# A minibinder against a bacterial VapC family toxin

The starting design is a 93-residue helical minibinder that the model cannot place on its target with any confidence. That target is a bacterial VapC family toxin from a type II toxin-antitoxin system, and the sequence used here may represent a single domain of it.

Target sequence: MKYLLDTHILIWWAENNKKLKPKYKEIIADPVNMIFISVVSVWEVIIKTKLKKIRLKTSIEKIIERYGFHILDIRIDHVLELNKLKDYHKDPFDRLLITQSKVEDLTLLTDDKLINQYFKRNI

Starting binder sequence: SLPRRLLGLDSPAFHAEVVREVRSAASLLEAKRRLAALFRKYKVLGVDANSEGVFRRRKEGAGAEGDEPLDEDEEAFLARFMARVEILWEEAR

Folding the sequences together gives this model.
């Protein structure tokens, strides 16, 4: 199965943070699952690191390599899909993750209730 | 991109056996050998793990004289797969 991580899930995984629900930890740890990290989330991690809101022990690129994650680039069709996205959620990073998950047919892994409204019944 | 021969990869039974066999293995070498057998059972990859834990393509034919190297896509798949297997195995300790 193919999953796209939201940025908080990625950060909590990298920190071994107890906020990461055991069910999400099991999904990410399962070798059979393909785990995707968007360039959007990499960008957000860089911002949060420079603002000193987080401090990871190693670089984000080394984390992605260590855990065998796939990098998902941003494409124009991901951005154009925003025109169809309802305004439940206003954070531009999260909105782009939502459209990437829809266009690429990935299950977006997130705790956010507003994000889950976009995926009714099939989260 | 992976070969079309990955028909078993989405099988719930394959998921369950991978997790069980990795968690119960006494070593990573044993986990790799069990995974090679599971990959063949579910038709994911036709591989063996040698005595050093290196995956090689299972030679087909009478006389099975040696292992052949994997192609670049198969190696990339296994590298990503094994990165998470090692974490799963370590957490079961």
């Amino acid at each position: 199965m193919k999953y796209l991580l939201d940025t908080h899930i990625l950060i909590w995984w990298a920190e071994n943070n107890k906020k990461l629900k055991p069910k999400y930890k099991e999904i990410i740890a399962d070798p059979v699952n393909m785990i995707f990290i968007s360039v959007v989330s990499v960008w957000e991690v860089i911002i949060k690191t420079k603002l000193k809101k987080i401090r990871l022990k190693t670089s984000i690129e080394k984390i992605i390599e260590r855990y065998g994650f796939h990098i998902l680039d941003i494409r124009i069709d991901h951005v154009l899909e925003l025109n169809k996205l309802k305004d439940y959620h206003k954070d531009p990073f999260d909105r782009l993750l939502i459209t990437q998950s829809k266009v690429e047919d990935l299950t977006l892994l997130t705790d956010d209730k507003l994000i889950n409204q976009y995926f009714k019944r099939n989260i | 991109s992976l070969p079309r021969r990955l028909l078993g990869l989405d099988s719930p039974a394959f998921h369950a056996e991978v997790v069980r066999e990795v968690r119960s293995a006494a070593s990573l070498l044993e986990a790799k050998r069990r995974l090679a057998a599971l990959f063949r059972k579910y038709k994911v990859l036709g591989v063996d793990a040698n005595s050093e834990g290196v995956f090689r393509r299972r030679k087909e034919g009478a006389g099975a004289e040696g292992d052949e190297p994997l192609d670049e896509d198969e190696e990339a798949f296994l590298a990503r797969f094994m990165a998470r297997v090692e974490i799963l195995w370590e957490e079961a300790r």

Every structure and every change in binding described here is computed, and none has been measured. Each design is compared with the reference, meaning the best design up to that point, which at first is the starting design. All mutations are in the binder.

## Helices 2 and 4 of the binder

Design 1. What happens when A83N and I87F are made together in helix 4?

Prediction: The pair is predicted to be harmful. A small alanine becomes a polar asparagine, and a branched isoleucine becomes a larger aromatic residue one turn along the helix. Neither this design nor the reference has a reliable pose, so contacts cannot explain the result, and neither mutation can be blamed alone. Both are dropped.

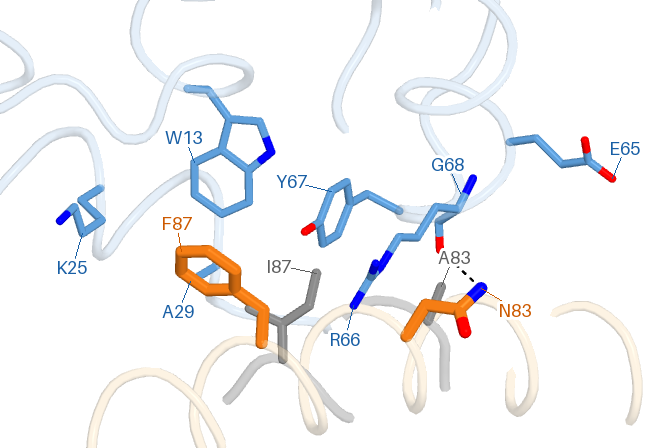
A83N and I87F are shown near target Trp13, Lys25, Ala29 and Tyr67, with old side chains in gray, new ones in orange and target residues in blue. In every panel, a dashed line is a polar contact in that particular model; the discussion ignores those that don't recur across predictions.

Design 2. How does V18M in helix 2 compare with the reference?

Prediction: This design is less likely to bind, by the model. Methionine keeps the position hydrophobic but is longer and more flexible than valine. Shape may therefore matter here, although the binder's placement is too uncertain with either residue to say how. Val18 stays.

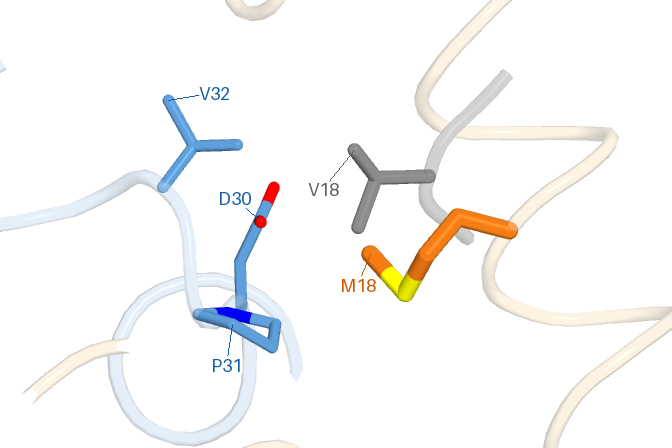
V18M is shown with target Asp30, Pro31 and Val32.

Design 3. What is the effect of L88H in helix 4?

Prediction: L88H is inferior by the score. It exchanges a nonpolar side chain for a polar ring, which generally costs more to bury. With no dependable pose before or after, that explanation is only a possibility. The binder keeps Leu88.

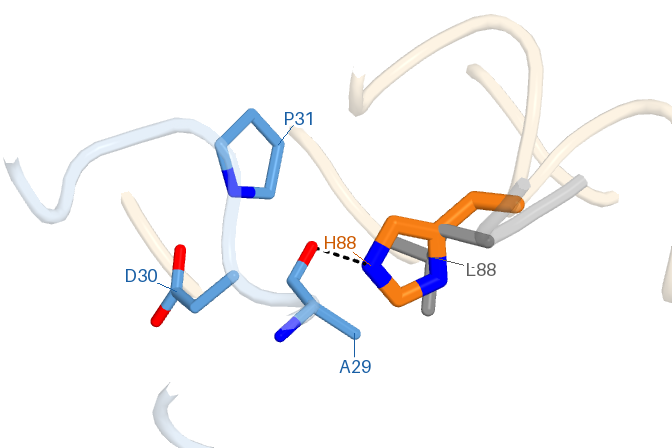
L88H appears beside target Ala29, Asp30 and Pro31.

Design 4. How does the binder fare with A83W in helix 4?

Prediction: The mutation is predicted to be harmful. Tryptophan puts a bulky double ring where there was only a methyl group. The position may have little room to spare, but neither version docks clearly enough to show a clash. Ala83 is retained.

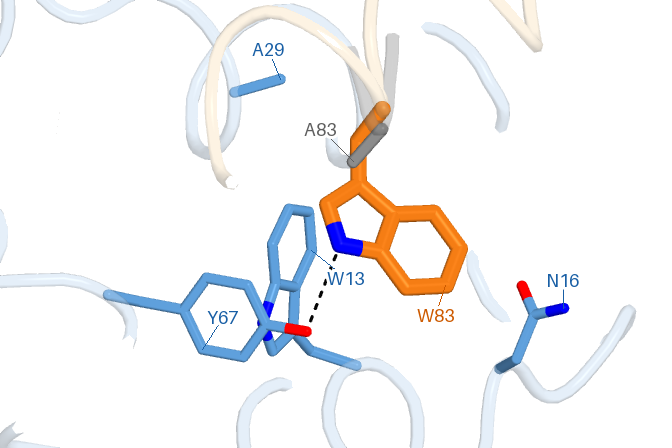
A83W is shown with target Trp13, Asn16, Ala29 and Tyr67, the old binder overlaid on the new pose.

Design 5. What does R84K in helix 4 do?

Prediction: By the model, it makes the design less likely to bind. Both side chains are positive, so charge alone does not seem to be enough at this position. Arginine reaches farther and can donate hydrogen bonds in more directions, though there are no trustworthy contacts here to confirm that this is the cause. Arg84 remains.

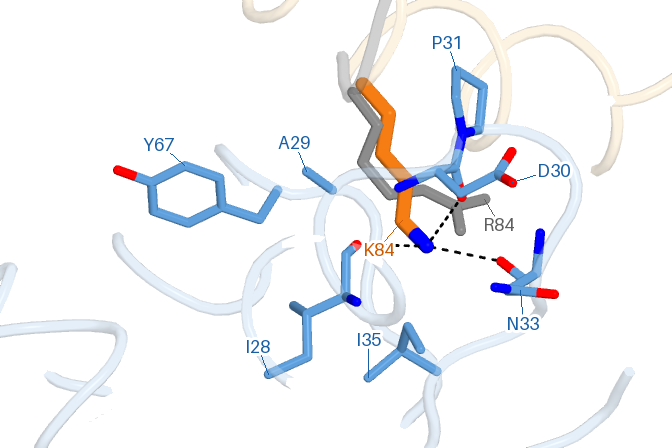
R84K is drawn among target Ile28, Ala29, Asp30, Pro31, Asn33 and Tyr67.

Design 6. What follows from combining F14M in helix 2 with V85N in helix 4?

Prediction: The combination is inferior by the score. One position trades an aromatic ring for a flexible chain, while the other turns polar. The pose is still unresolved, and the two effects cannot be separated. The starting design continues as the reference.

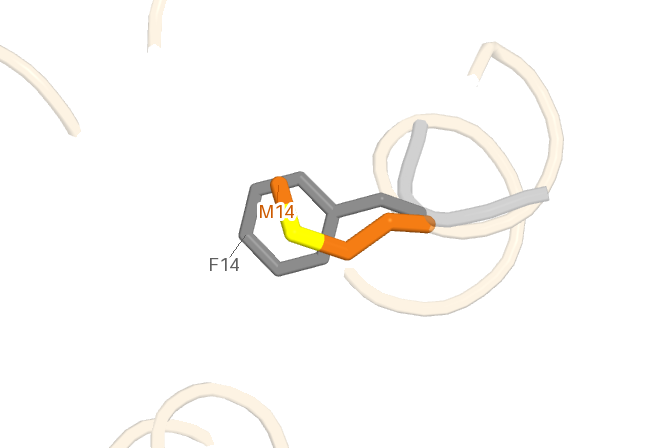
F14M is shown with the old binder overlaid on the new pose and no target residue near enough to draw.

Design 7. What happens when D73E and E91S are made together in helix 4?

Prediction: This design is far more likely to bind, by the model, and it now has a well-defined pose. Position 73 keeps its negative charge on a longer side chain, while position 91 gives up its charge for a small hydroxyl group. Neither Glu73 nor Ser91 touches the target consistently, so their contacts do not explain the gain. An indirect effect on the helix or on overall charge is possible, but neither mutation can be credited alone. Both carry forward in the new reference.

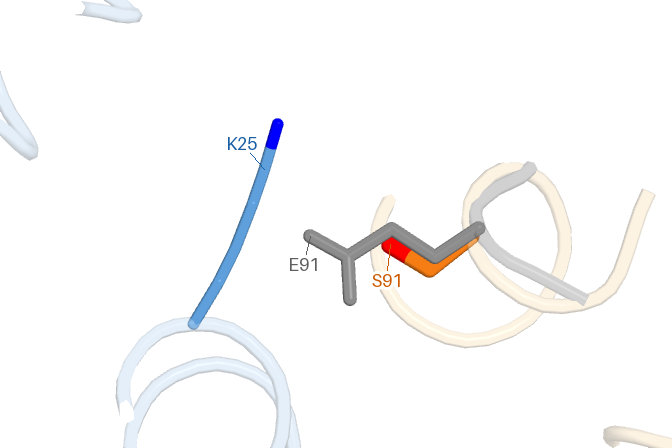
E91S is shown with target Lys25, the old binder overlaid on the new pose.

## The middle of helix 4 and a binder loop

Design 8. How does F81Q in helix 4 compare with the reference?

Prediction: F81Q is predicted to be very harmful. In the reference, binder Phe81 rests against Pro31 in a target loop, whereas with glutamine the model no longer settles on a pose. Aromatic rings pair well with the nonpolar ring of proline, and a flexible polar amide is probably a poor substitute. Phe81 is kept.

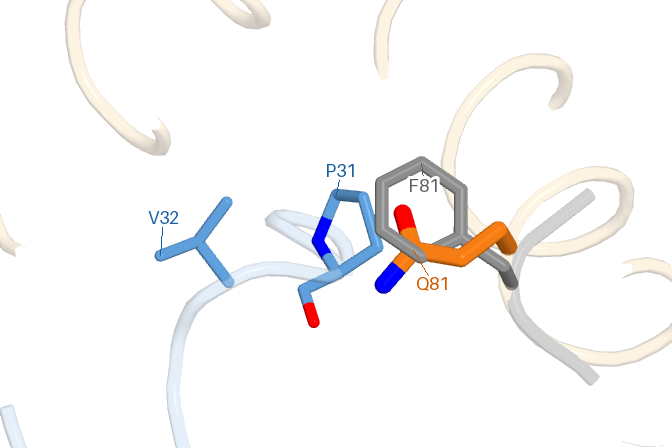
F81Q is shown with target Pro31 and Val32, the variant overlaid on the earlier pose.

Design 9. What is the effect of E52K in a binder loop?

Prediction: The mutation is predicted to be harmless, leaving the design about level with the reference. Neither glutamate nor lysine makes lasting contact with the target, which may be why reversing the charge matters so little. Elsewhere, binder Arg80 loses its hydrogen bond to the backbone of target Glu65, at no evident cost. The reference keeps Glu52.

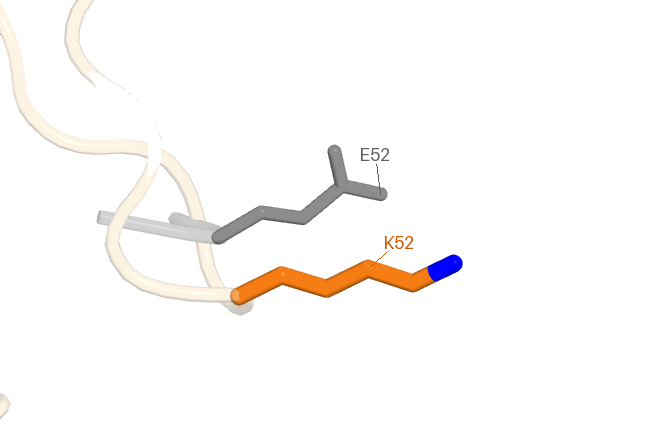
E52K is shown with no target residue close enough to include.

Design 10. What does R80L in helix 4 do?

Prediction: The resulting design is far inferior by the score. In the reference, binder Arg80 lies against target Tyr67 and Gly68 and donates a hydrogen bond to the backbone of target Glu65. With leucine, the placement becomes uncertain. Since design 9 tolerates losing that hydrogen bond, arginine's reach, packing or positive charge may matter more than the bond itself. Arg80 stays.

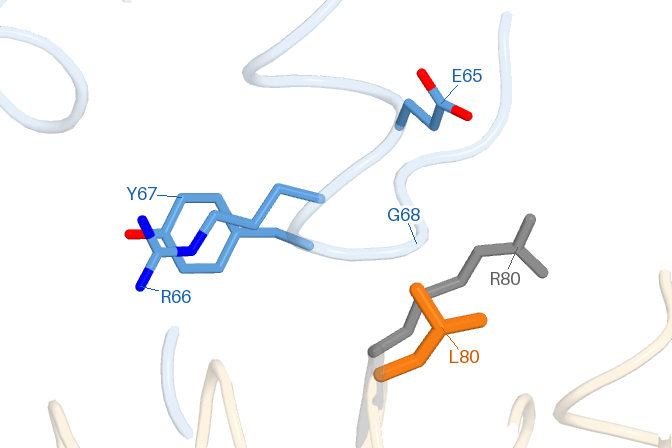
R80L appears with target Glu65, Arg66, Tyr67 and Gly68.

Design 11. How does the binder fare with R84M in helix 4?

Prediction: It is much less likely to bind, by the model. Binder Arg84 forms hydrogen bonds to the backbone of target Ile28, Asp30 and Asn33, while fitting against target Ala29, Pro31 and Tyr67. Methionine offers a long side chain for packing but has no group on it to donate those bonds, and no reliable pose remains. This suggests that arginine anchors the binder to the backbone of the target loop. The mutation is dropped.

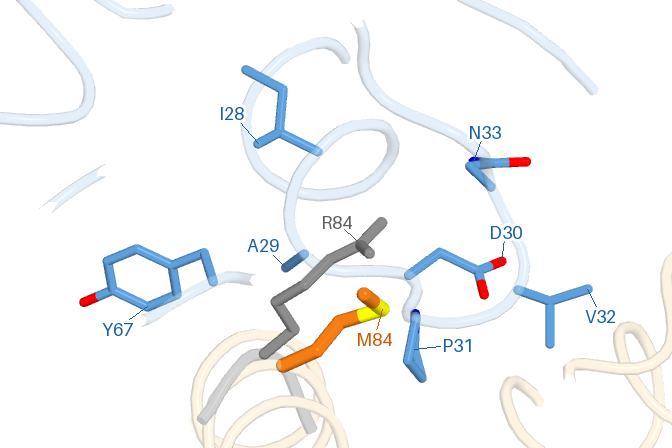
R84M is shown with target Ile28 through Asn33 and Tyr67, the variant overlaid on the earlier pose.

## The target surface from Glu26 to Val32

Design 12. What is the effect of V19K in helix 2?

Prediction: V19K is predicted to be helpful. Binder Val19 only grazes target Asp30, whereas the longer lysine lies against Glu26 in a target helix. A positive side chain plausibly suits this acidic patch, although the modelled contact is packing and does not amount to a salt bridge. The gain comes even as binder Arg80 loses contact with target Tyr67. Lys19 becomes part of the reference.

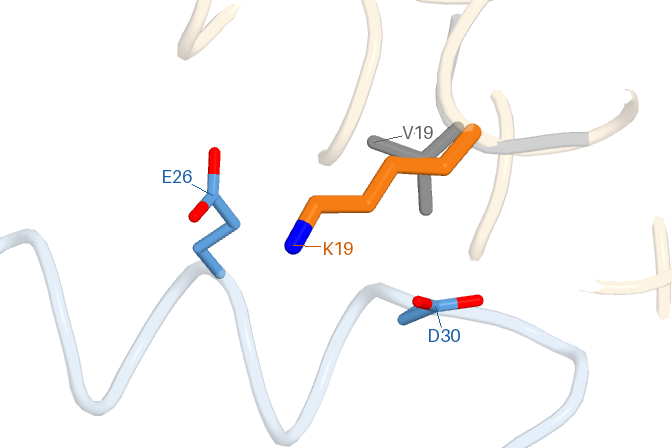
V19K is shown with target Glu26 and Asp30.

Design 13. What follows from combining H15R in helix 2 with V85G in helix 4?

Prediction: By the score, this design is far inferior. Binder His15 sits against target Val32, while its replacement, Arg15, forms a salt bridge with target Asp30. Binder Val85 touches target Pro31, but Gly85 has no stable contact. The binder also shifts, and its Arg80 loses a salt bridge that it makes with target Glu65 in the current reference.

Glycine may weaken the helix as well as removing a nonpolar contact, or arginine may draw the binder out of position. The two effects cannot be separated, but a new salt bridge clearly does not guarantee a better design. Neither mutation is kept.

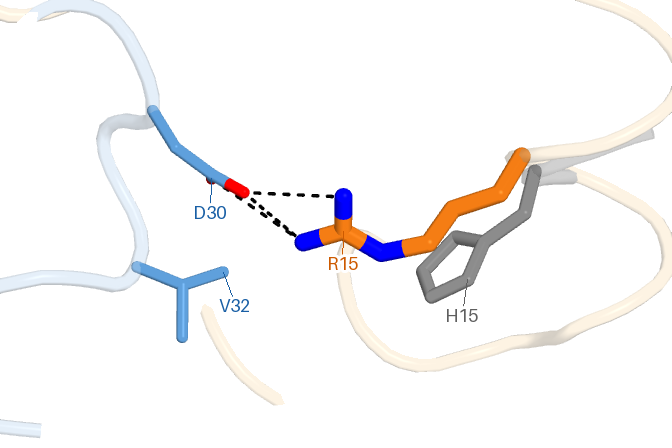
H15R is shown with target Asp30 and Val32, the old binder overlaid on the new pose.

## Helix 4 around the target's Pro31

Design 14. How does V85A in helix 4 compare with the reference?

Prediction: V85A is superior by the score. Alanine still touches target Pro31, as valine does, and binder Phe81 now reaches target Val32 too. The smaller side chain may let the helix settle closer to the loop, and alanine also favors helices more than valine does. A preference for a small nonpolar residue would fit the asparagine and glycine designs as well, though each of those carries a second mutation. The design with Ala85 becomes the reference.

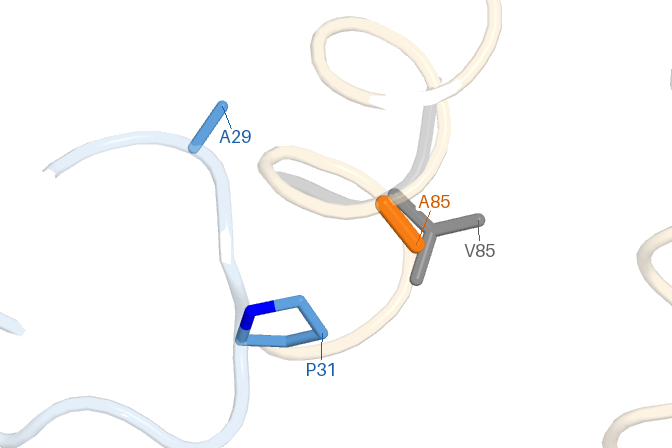
V85A appears beside target Ala29 and Pro31.

Design 15. What does F81Y in helix 4 do?

Prediction: The change is predicted to be strongly harmful. Binder Phe81 touches both Pro31 and Val32 of the target, but Tyr81 keeps only Pro31. The losses extend to helix 2, where binder Phe14 parts from target Val32, and binder Val18 from both target residues. Binder Lys19 gains a salt bridge with target Asp30, which does not make up the difference. Tyrosine adds only a hydroxyl group, so this nonpolar cluster seems to have little tolerance for extra bulk or polarity, in keeping with the glutamine result. Phe81 stays.

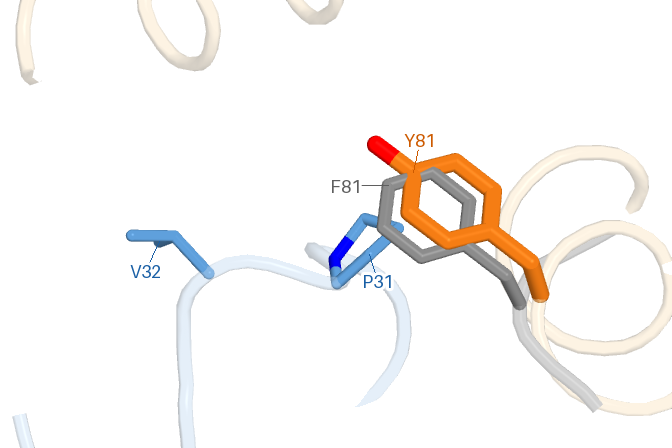
F81Y is drawn with target Pro31 and Val32.

Design 16. What happens when R84M is made in the reference that carries Lys19 and Ala85?

Prediction: Once again, the design is far less likely to bind, by the model. In this reference, binder Arg84 still bonds to the backbone of target Ile28, Asp30 and Asn33 and nestles against target Ala29, Pro31 and Tyr67. Methionine leaves the binder without a clear placement. The gains at positions 19 and 85 apparently cannot replace what arginine provides, and the reference is unchanged.

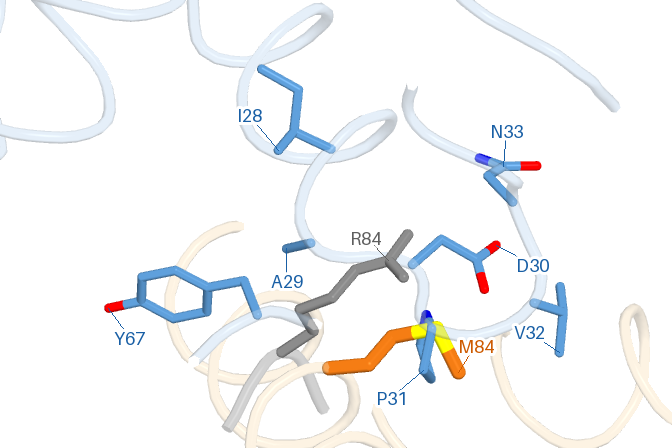
R84M is overlaid on the earlier design's pose, with target Ile28 through Asn33 and Tyr67 drawn.

## The whole interface

The best design overall is design 14, which carries V19K, D73E, V85A and E91S. It is far superior to the starting design by the score, and its interface is predicted with confidence.

Final binder sequence: SLPRRLLGLDSPAFHAEVKREVRSAASLLEAKRRLAALFRKYKVLGVDANSEGVFRRRKEGAGAEGDEPLDEEEEAFLARFMARAEILWESAR

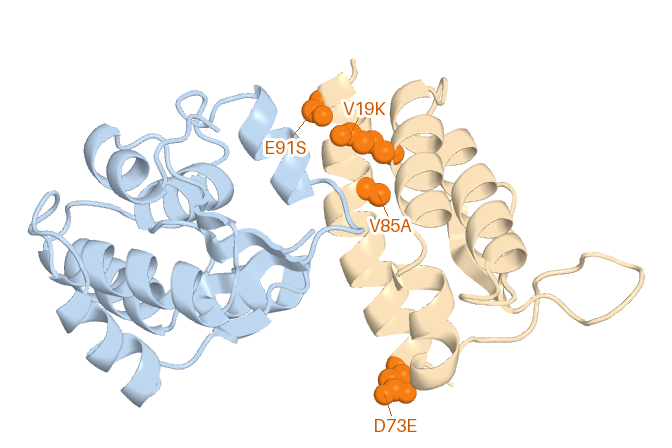
The final complex is shown with the target in pale blue, the binder in pale orange and the side chains that differ from the start as orange spheres.

The predictions favor a binder whose helices 2 and 4 surround the target's Pro31 and Val32 with closely fitting, mostly nonpolar side chains. Binder Val18 and Phe81 touch both residues, Phe14 and His15 meet the valine, and Ala85 meets the proline. Among the residues tried, phenylalanine is preferred at position 81 and alanine at 85. Nearby, binder Ala83 rests on target Tyr67, binder Leu88 on target Ala29, and binder Ile87 on target Trp13, Lys25, Ala29 and Tyr67. The case for keeping these three is weaker, since their replacements are assessed only without a reliable pose.

The model also favors long, positive side chains at particular sites. Binder Arg84 supplies hydrogen bonds to the target backbone, and neither lysine nor methionine matches it. Binder Arg80 is strongly preferred to leucine, although its only steady contact in the final design is with target Gly68. On helix 2, Lys19 lies against target Glu26, and binder Arg23 forms a salt bridge with the same residue. Binder Glu73 and Ser91 are favored as a pair, for reasons the contacts leave open.

The predictions argue against polar groups at binder position 81, against replacing Arg80 or Arg84 with the nonpolar residues tried, and against accepting a salt bridge to target Asp30 at the expense of packing around target Pro31 and Val32.